# Substitutions at a minibinder's interface with a cellobiose-specific IIB component

The starting design is a helical minibinder of 77 residues, directed at the cellobiose-specific IIB component of a phosphotransferase system (PTS) from Bacillota.

Target sequence: MNNQKEYTILLICSAGVSTGIIVKQMQHIADQRGLHAHIYSAPALLAEQIIQTQKLDALLIGPQSEYEINRLKDYLQVKAIPYTLIKKEDYETINGNAILDEAIELISNSN

Starting binder: NRRRREKLRLVREELKSLAEEDESFEPYYYIVERVIRGGSDESYDRGIERAERAKENAEDQYKFMYKALISLLEEAR

Co-folded model of the target and the binder:
């Protein structure tokens, strides 16, 4: 992974699931590692607008939002955006370090 | 249009939930909430204008969120 390149990582989830703490942990850890990553969460229903208007390096999907893959996969394929479901145990335990590792692995495997 | 406005209402609820945990979502929430609360074609026009101004004032890395909101509002108009 090129440490000078800025990466944009988006987390989406359905309503009622708290992702703000996860994103803050992930951003803090990325900064500590010297990774130039911008980590955001957004409403799942806004994801198609974001995909169409912004280059994303990875999309992480909350485990309760798996059905969003069916809606989004064509958009993601056209834009060549790698995506994965966040592991349920990492999401439920608010494990920002593990989720960041999932995102980095996803980006690394698609490059 | 009615389906697109329903999507906007659901996005408002997702933004409200996010903003309760992370206040950085408040600007996005208030743009959408004001539009829905107004309910008129003019409230959509003003909401889009607010989002455009916020986009221009935002750091480059955050402009994409405002672009997405503008797109959503234009679809729901």
């Amino acid at each position: 992974m090129n440490n000078q390149k800025e990466y944009t990582i988006l987390l989406i989830c359905s309503a009622g699931v708290s992702t703000g703490i996860i994103v803050k942990q992930m951003q803090h850890i990325a900064d500590q590692r010297g990774l130039h990553a911008h980590i955001y969460s957004a409403p799942a229903l806004l994801a198609e607008q974001i995909i169409q208007t912004q280059k994303l390096d990875a999309l992480l999907i909350g485990p309760q939002s798996e059905y969003e893959i069916n809606r989004l996969k064509d958009y993601l394929q056209v834009k060549a955006i790698p995506y994965t479901l966040i592991k349920k145990e990492d999401y439920e335990t608010i494990n920002g370090n593990a989720i960041l590792d999932e995102a980095i692995e996803l980006i690394s495997n698609s490059n | 249009n009615r389906r697109r406005r329903e999507k906007l209402r659901l996005v408002r609820e997702e933004l409200k939930s996010l903003a309760e945990e992370d206040e950085s979502f408040e600007p996005y929430y208030y743009i959408v909430e004001r539009v829905i609360r107004g309910g008129s074609d003019e409230s959509y026009d003003r909401g889009i204008e607010r989002a455009e101004r916020a986009k221009e004032n935002a750091e480059d890395q955050y402009k994409f969120m405002y672009k997405a909101l503008i797109s959503l509002l234009e679809e729901a108009r």

All structures and binding effects described here come from computation, not measurement.

The binder meets the target mainly through helices 1 and 4. On helix 1, L10, V11, E14, L15 and L18 cover target P43 and L45, while K7 pairs with target E48. On helix 4, Q61, Y62 and F64 gather around target Y40, and A68, L69 and L72 lie against target L46. F25, on helix 2, rests on target S41. Each round makes a substitution in the current lead, the best design up to that point.

## Helix 4 and the loop after helix 1

Round 1 examines L72E, and the predicted result is parity with the current lead, the starting design. The helix 4 leucine lies against target L46 and Q49, whereas glutamate keeps only L46. Binder A68 loses L46 as binder V11 picks it up. The site appears to tolerate a charged side chain, but the substitution is not kept.

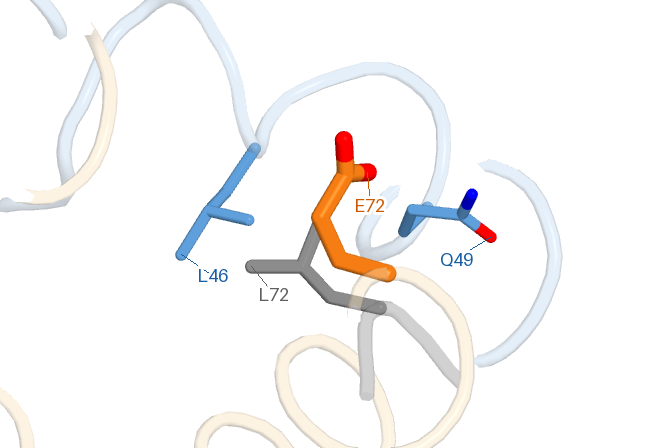
L72E beside target L46 and Q49, with the old side chain gray, the new one orange and target residues blue. Throughout, dashed lines are the polar contacts of just the one model drawn; the text goes by what most predictions agree on, which may be fewer bonds.

In round 2, the D22Q variant is expected to bind about as tightly as the current lead. The loop aspartate only grazes target G20 and K24. Glutamine, longer and neutral, settles against G20 and hydrogen-bonds to target S41. The added contacts bring no evident benefit, and D22 stays.

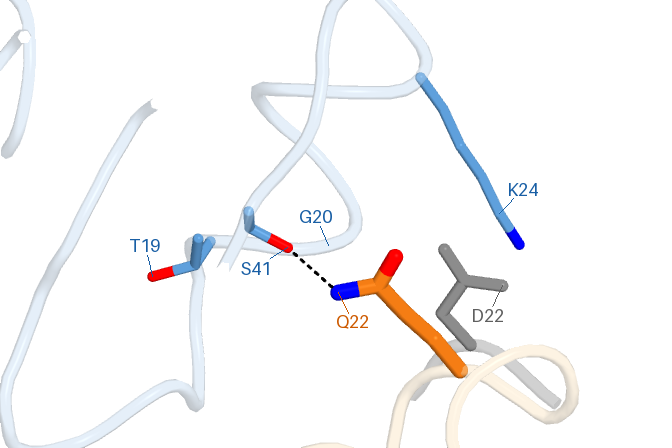
D22Q with target T19, G20, K24 and S41.

Round 3 changes the binder by F64T, and predicted binding is impaired. The phenylalanine ring on helix 4 contacts target Y40, I50 and Q54. Threonine still reaches Y40 and adds hydrogen bonds to Q54, but loses I50, while binder Q61 and Y62 lose their contacts with Y40. Polar bonds seem a poor exchange for a broad hydrophobic ring here.

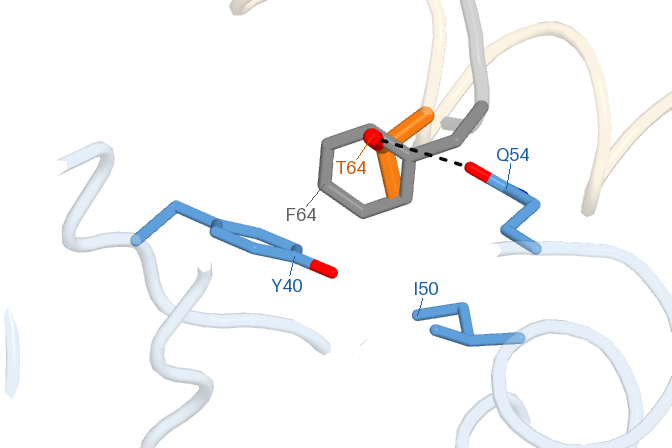
F64T with target Y40, I50 and Q54.

Engineered into the current lead in round 4, D22Y greatly loosens modelled binding. Tyrosine trades the aspartate's faint contacts for a hydrogen bond and close contact with target S18. Meanwhile binder Q61 and Y62 let go of target Y40, and binder A68 of target L46. Since glutamine is tolerated, the bulky ring may be what disturbs the seating of helix 4.

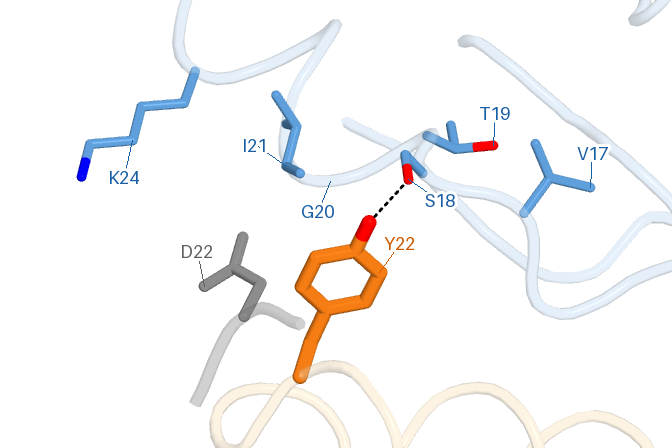
D22Y with target V17, S18, T19, G20, I21 and K24.

In round 5, Q61L weakens predicted binding. This helix 4 glutamine hydrogen-bonds to target H38 and also makes a backbone hydrogen bond with target Y40. Leucine leans on Y40 but retains neither bond, and binder Y62 loses Y40 too. The exposed edge of a target strand probably suits a polar partner better.

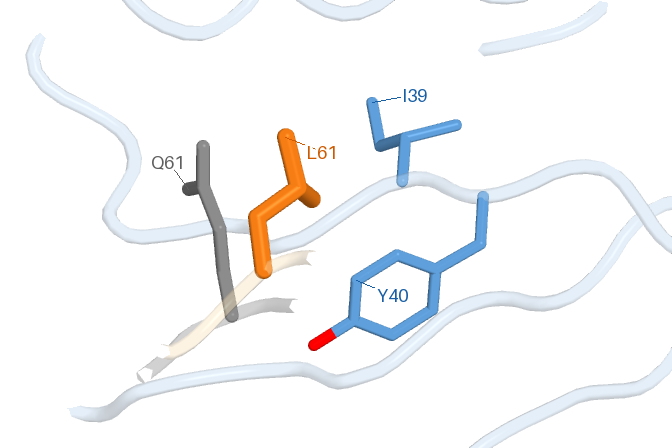
Q61L with target I39 and Y40, the old binder overlaid on the new pose.

Round 6 examines Q61F, and the computed result is a loss relative to the current lead. Like leucine, phenylalanine replaces both hydrogen bonds with nonpolar contact to target Y40, and binder Y62 again disengages. Aliphatic and aromatic replacements fare alike, which supports a preference for glutamine's polar chemistry. The starting design remains the lead.

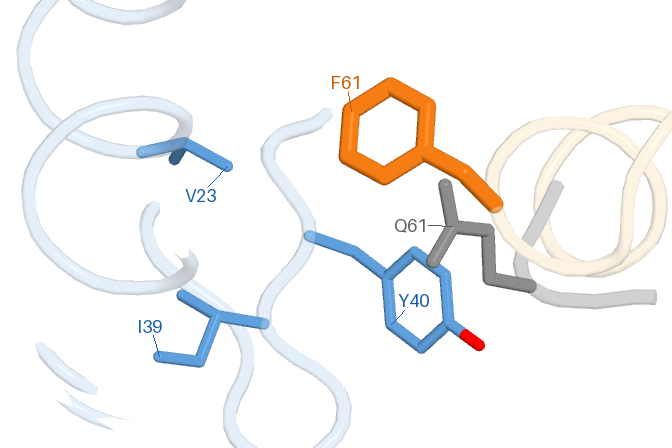
Q61F with target V23, I39 and Y40, the old binder overlaid on the new pose.

## The C-terminal stretch of helix 4, and the loop

The L72S variant of round 7 is predicted to bind about as tightly as the current lead. Serine is too short to do more than brush target L46 and Q49, both of which leucine contacts. As with glutamate, binder V11 takes up L46 while binder A68 releases it. Leucine's contacts look dispensable in this design, though it stays in place.

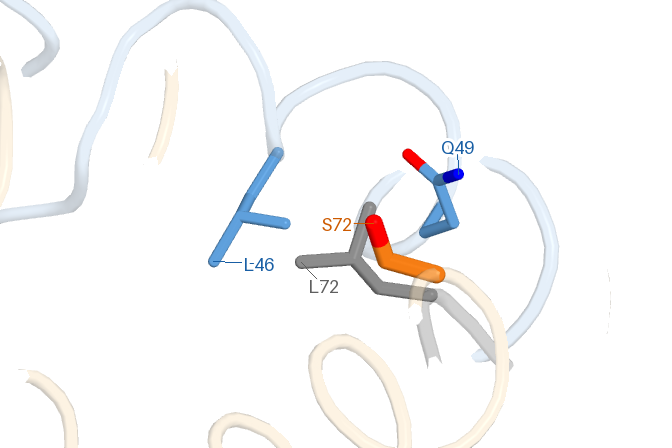
L72S with target L46 and Q49.

Round 8 changes the binder by S71L, and a large enhancement of binding is predicted. The serine scarcely reaches target Q49. Leucine extends across Q49, Q52 and T53 on a target helix, and binder K67 also comes to rest on T53. Although polar, these target residues have methylene and methyl groups that leucine can plausibly bury. The S71L variant becomes the current lead.

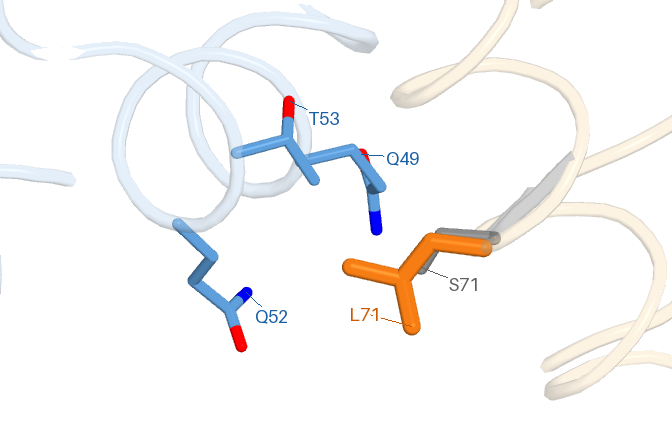
S71L with target Q49, Q52 and T53.

Introduced in round 9, D22P sharply loosens predicted binding. The aspartate makes only glancing contact with target G20, and the proline variant cannot be placed reliably on the target, so its contacts are unknown. Proline restricts the backbone and removes an amide hydrogen, which may distort the loop. The substitution is dropped.

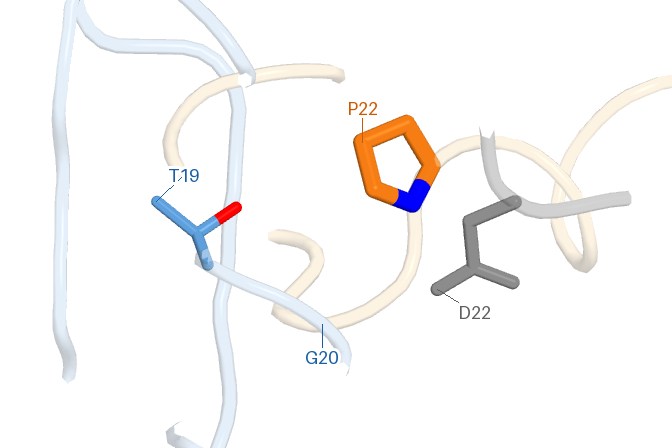
D22P with target T19 and G20, the variant overlaid on the earlier design's pose.

In round 10, L71I has no clear effect on predicted binding. Of leucine's partners, target Q49, Q52 and T53, isoleucine keeps only Q49. Binder F64 now contacts T53 and makes a backbone hydrogen bond with it, perhaps compensating. Either of these medium-sized aliphatic residues seems to serve, and L71 is retained.

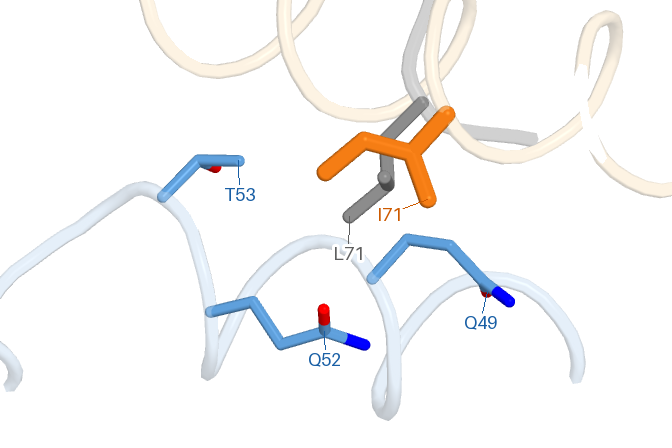
L71I with target Q49, Q52 and T53.

## Across helices 1, 2 and 4

Round 11 examines K7E, and the prediction is a loss in binding relative to the current lead. The helix 1 lysine forms a salt bridge with target E48 and a hydrogen bond with target Q49. Glutamate gives up both and puts a negative charge near E48. Binder R4 forms a salt bridge with E48 instead, apparently without making up the difference, so K7 stays.

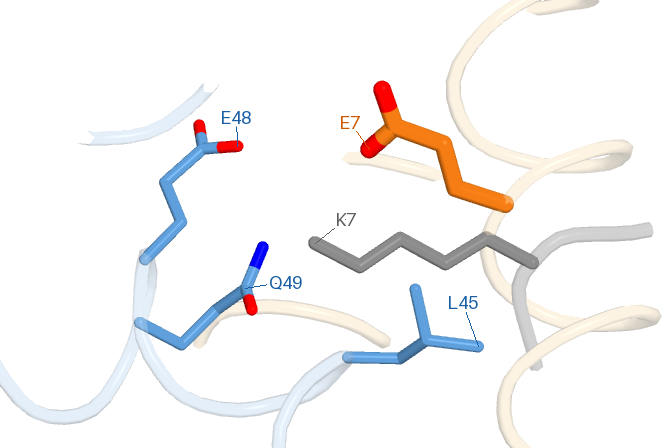
K7E with target L45, E48 and Q49.

The L72I variant of round 12 is expected to bind far less tightly than the current lead. Isoleucine keeps target Q49 but loses target L46, and the binder shifts. Binder L15 leaves target P43, binder E14 loses its bond to the backbone of target L45, and binder E59 and Q61 find new partners.

Lost contact at position 72 is an unlikely explanation on its own, since serine and glutamate were tolerated. Isoleucine's branching close to the backbone may fit this helix poorly. However, the earlier variants lacked L71, so the cause remains uncertain.

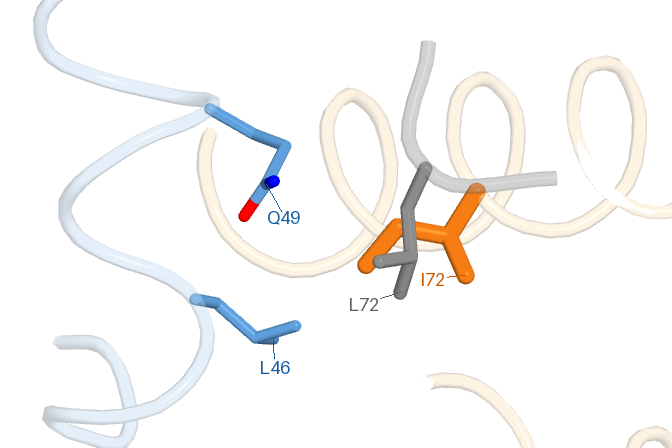
L72I with target L46 and Q49.

Round 13 changes the binder by F64P, and the computed effect is severe impairment. Proline keeps target Q54 but gives up the ring's contacts with target Y40 and I50. Binder Q61 also loses target H38, and binder Y62 loses Y40. As with threonine, the missing ring is a likely cause, and proline may additionally disrupt helix 4.

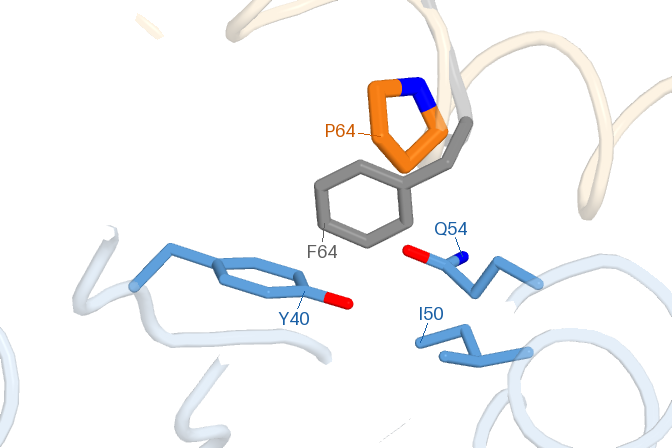
F64P with target Y40, I50 and Q54.

Built into the current lead in round 14, F25L greatly loosens modelled binding. The helix 2 phenylalanine rests on target S41, whereas leucine makes no lasting contact with the target. Binder Q61 gains bonds to S41, but helix 1 loses hydrogen bonds from K7 to target Q49 and from E14 to the target backbone. The ring may help position the binder as a whole. The lead still carries only S71L.

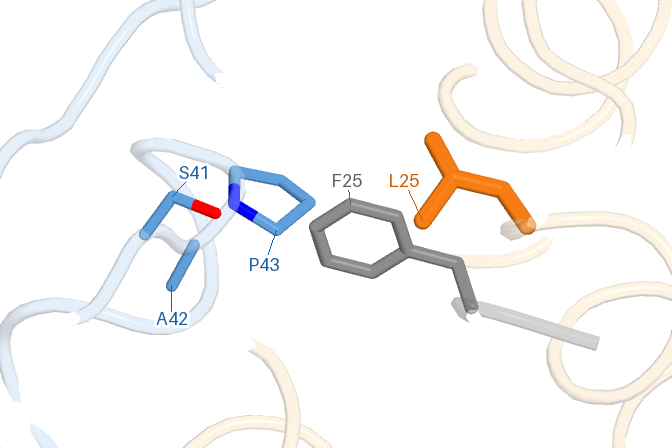
F25L with target S41, A42 and P43.

## Helix 1 and the edge of helix 4

In round 15, L18F improves predicted binding. The helix 1 leucine contacts only target P43. Phenylalanine keeps P43 and spreads over target C13, A15, G16, S41 and A42, small residues whose surface plausibly leaves room for a flat ring. Binder E14 and E21 gain contacts with the target loop spanning S14 to V17.

Binder Q61 loses its hydrogen bond to target H38, so that bond is evidently not essential; its backbone bond to target Y40 survives. The design with L18F+S71L becomes the current lead.

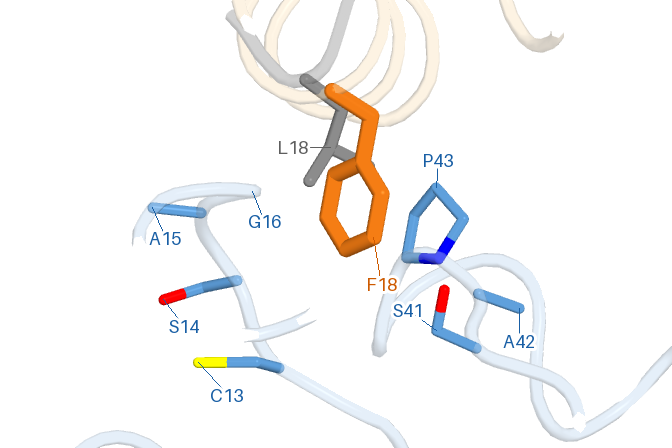
L18F with target C13, S14, A15, G16, S41, A42 and P43.

Round 16 examines L71W, and the predicted result is a loss against the current lead. Leucine here contacts target Q49 and Q52, and tryptophan reaches both as well as T53. The contacts alone do not explain the decline. The large, rigid indole may fit this helical surface less comfortably than leucine or isoleucine, and it is not adopted.

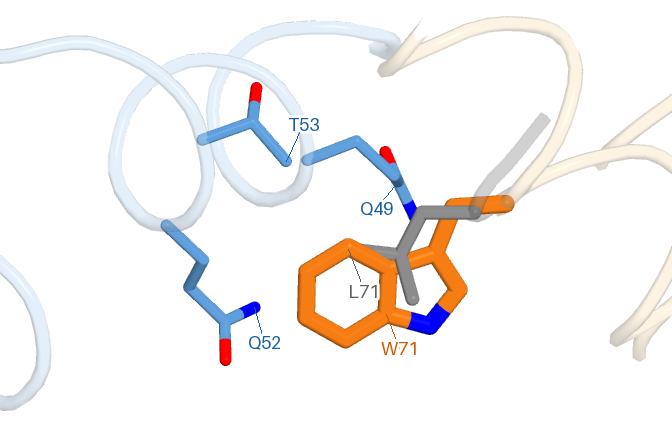
L71W with target Q49, Q52 and T53.

In round 17, the L10F variant is expected to bind about as tightly as the current lead. This helix 1 leucine now only skims target L45, and phenylalanine makes fuller contact with it. Binder V11 and E14 already cover L45, so further burial may add little. L10 stays.

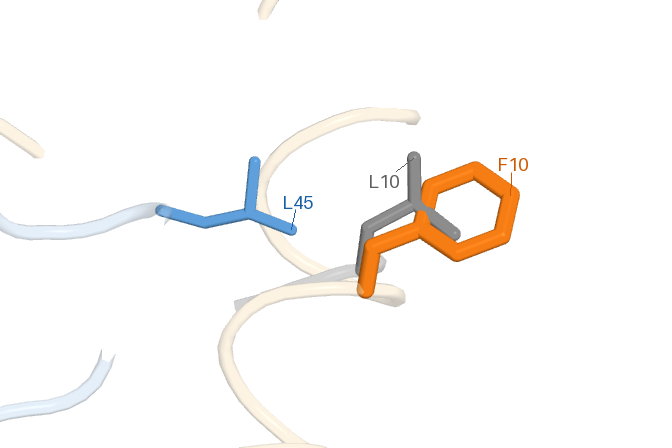
L10F with target L45.

Round 18 changes the binder by E14G, with no net effect on predicted binding. The helix 1 glutamate lies against target S14, P43 and L45 and hydrogen-bonds to the backbone of A44 and L45, but it also sits near the like-charged target E68. Glycine keeps only faint contact with S14 and P43, while binder F18 gains target T19. Relief of repulsion may offset the lost bonds. The lead is unchanged.

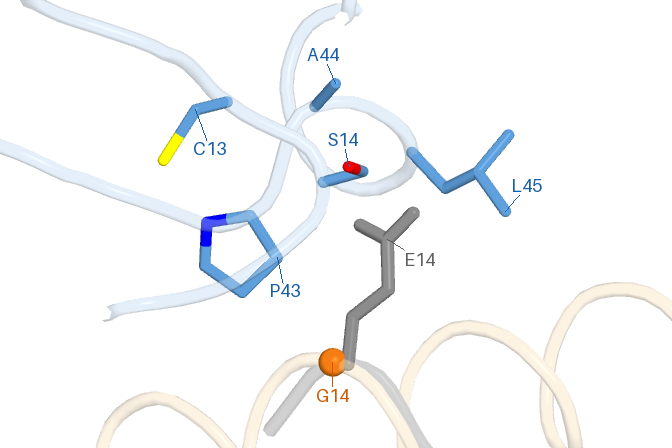
E14G with target C13, S14, P43, A44 and L45.

## The resulting design

The best design overall carries L18F+S71L. It is predicted to bind far better than the starting design, and its interface is modelled with confidence.

Final binder: NRRRREKLRLVREELKSFAEEDESFEPYYYIVERVIRGGSDESYDRGIERAERAKENAEDQYKFMYKALILLLEEAR

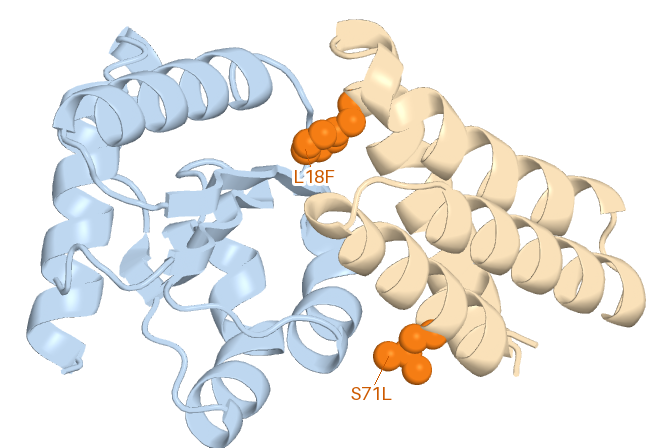
The final complex, with the target pale blue, the binder pale orange and the side chains that differ from the start shown as orange spheres.

## What this target wants from a binder

The predictions favor well-fitted hydrophobic side chains at a few binder positions. Position 18 benefits from phenylalanine over the small residues between target C13 and P43. Position 71 favors leucine or isoleucine against the target helix at Q49, rather than serine or tryptophan. F64 is best kept for target Y40 and I50. So is F25, although it is not among the final design's direct contacts.

Among polar positions, the predictions favor lysine at 7 opposite target E48, and glutamine at 61 beside target Y40. Several variants with weaker predicted binding lose the contact between binder Y62 and target Y40, which suggests preserving that region's fit. Positions 10 and 14 tolerate the changes tried, and position 72 accepts serine or glutamate in the starting design.

The models argue against a negative charge at 7, hydrophobic replacements at 61, tyrosine or proline at 22, threonine or proline at 64, and isoleucine at 72 alongside L71. Added contacts alone do not reliably improve predicted binding: the favored substitutions extend hydrophobic coverage while leaving the rest of the interface largely in place.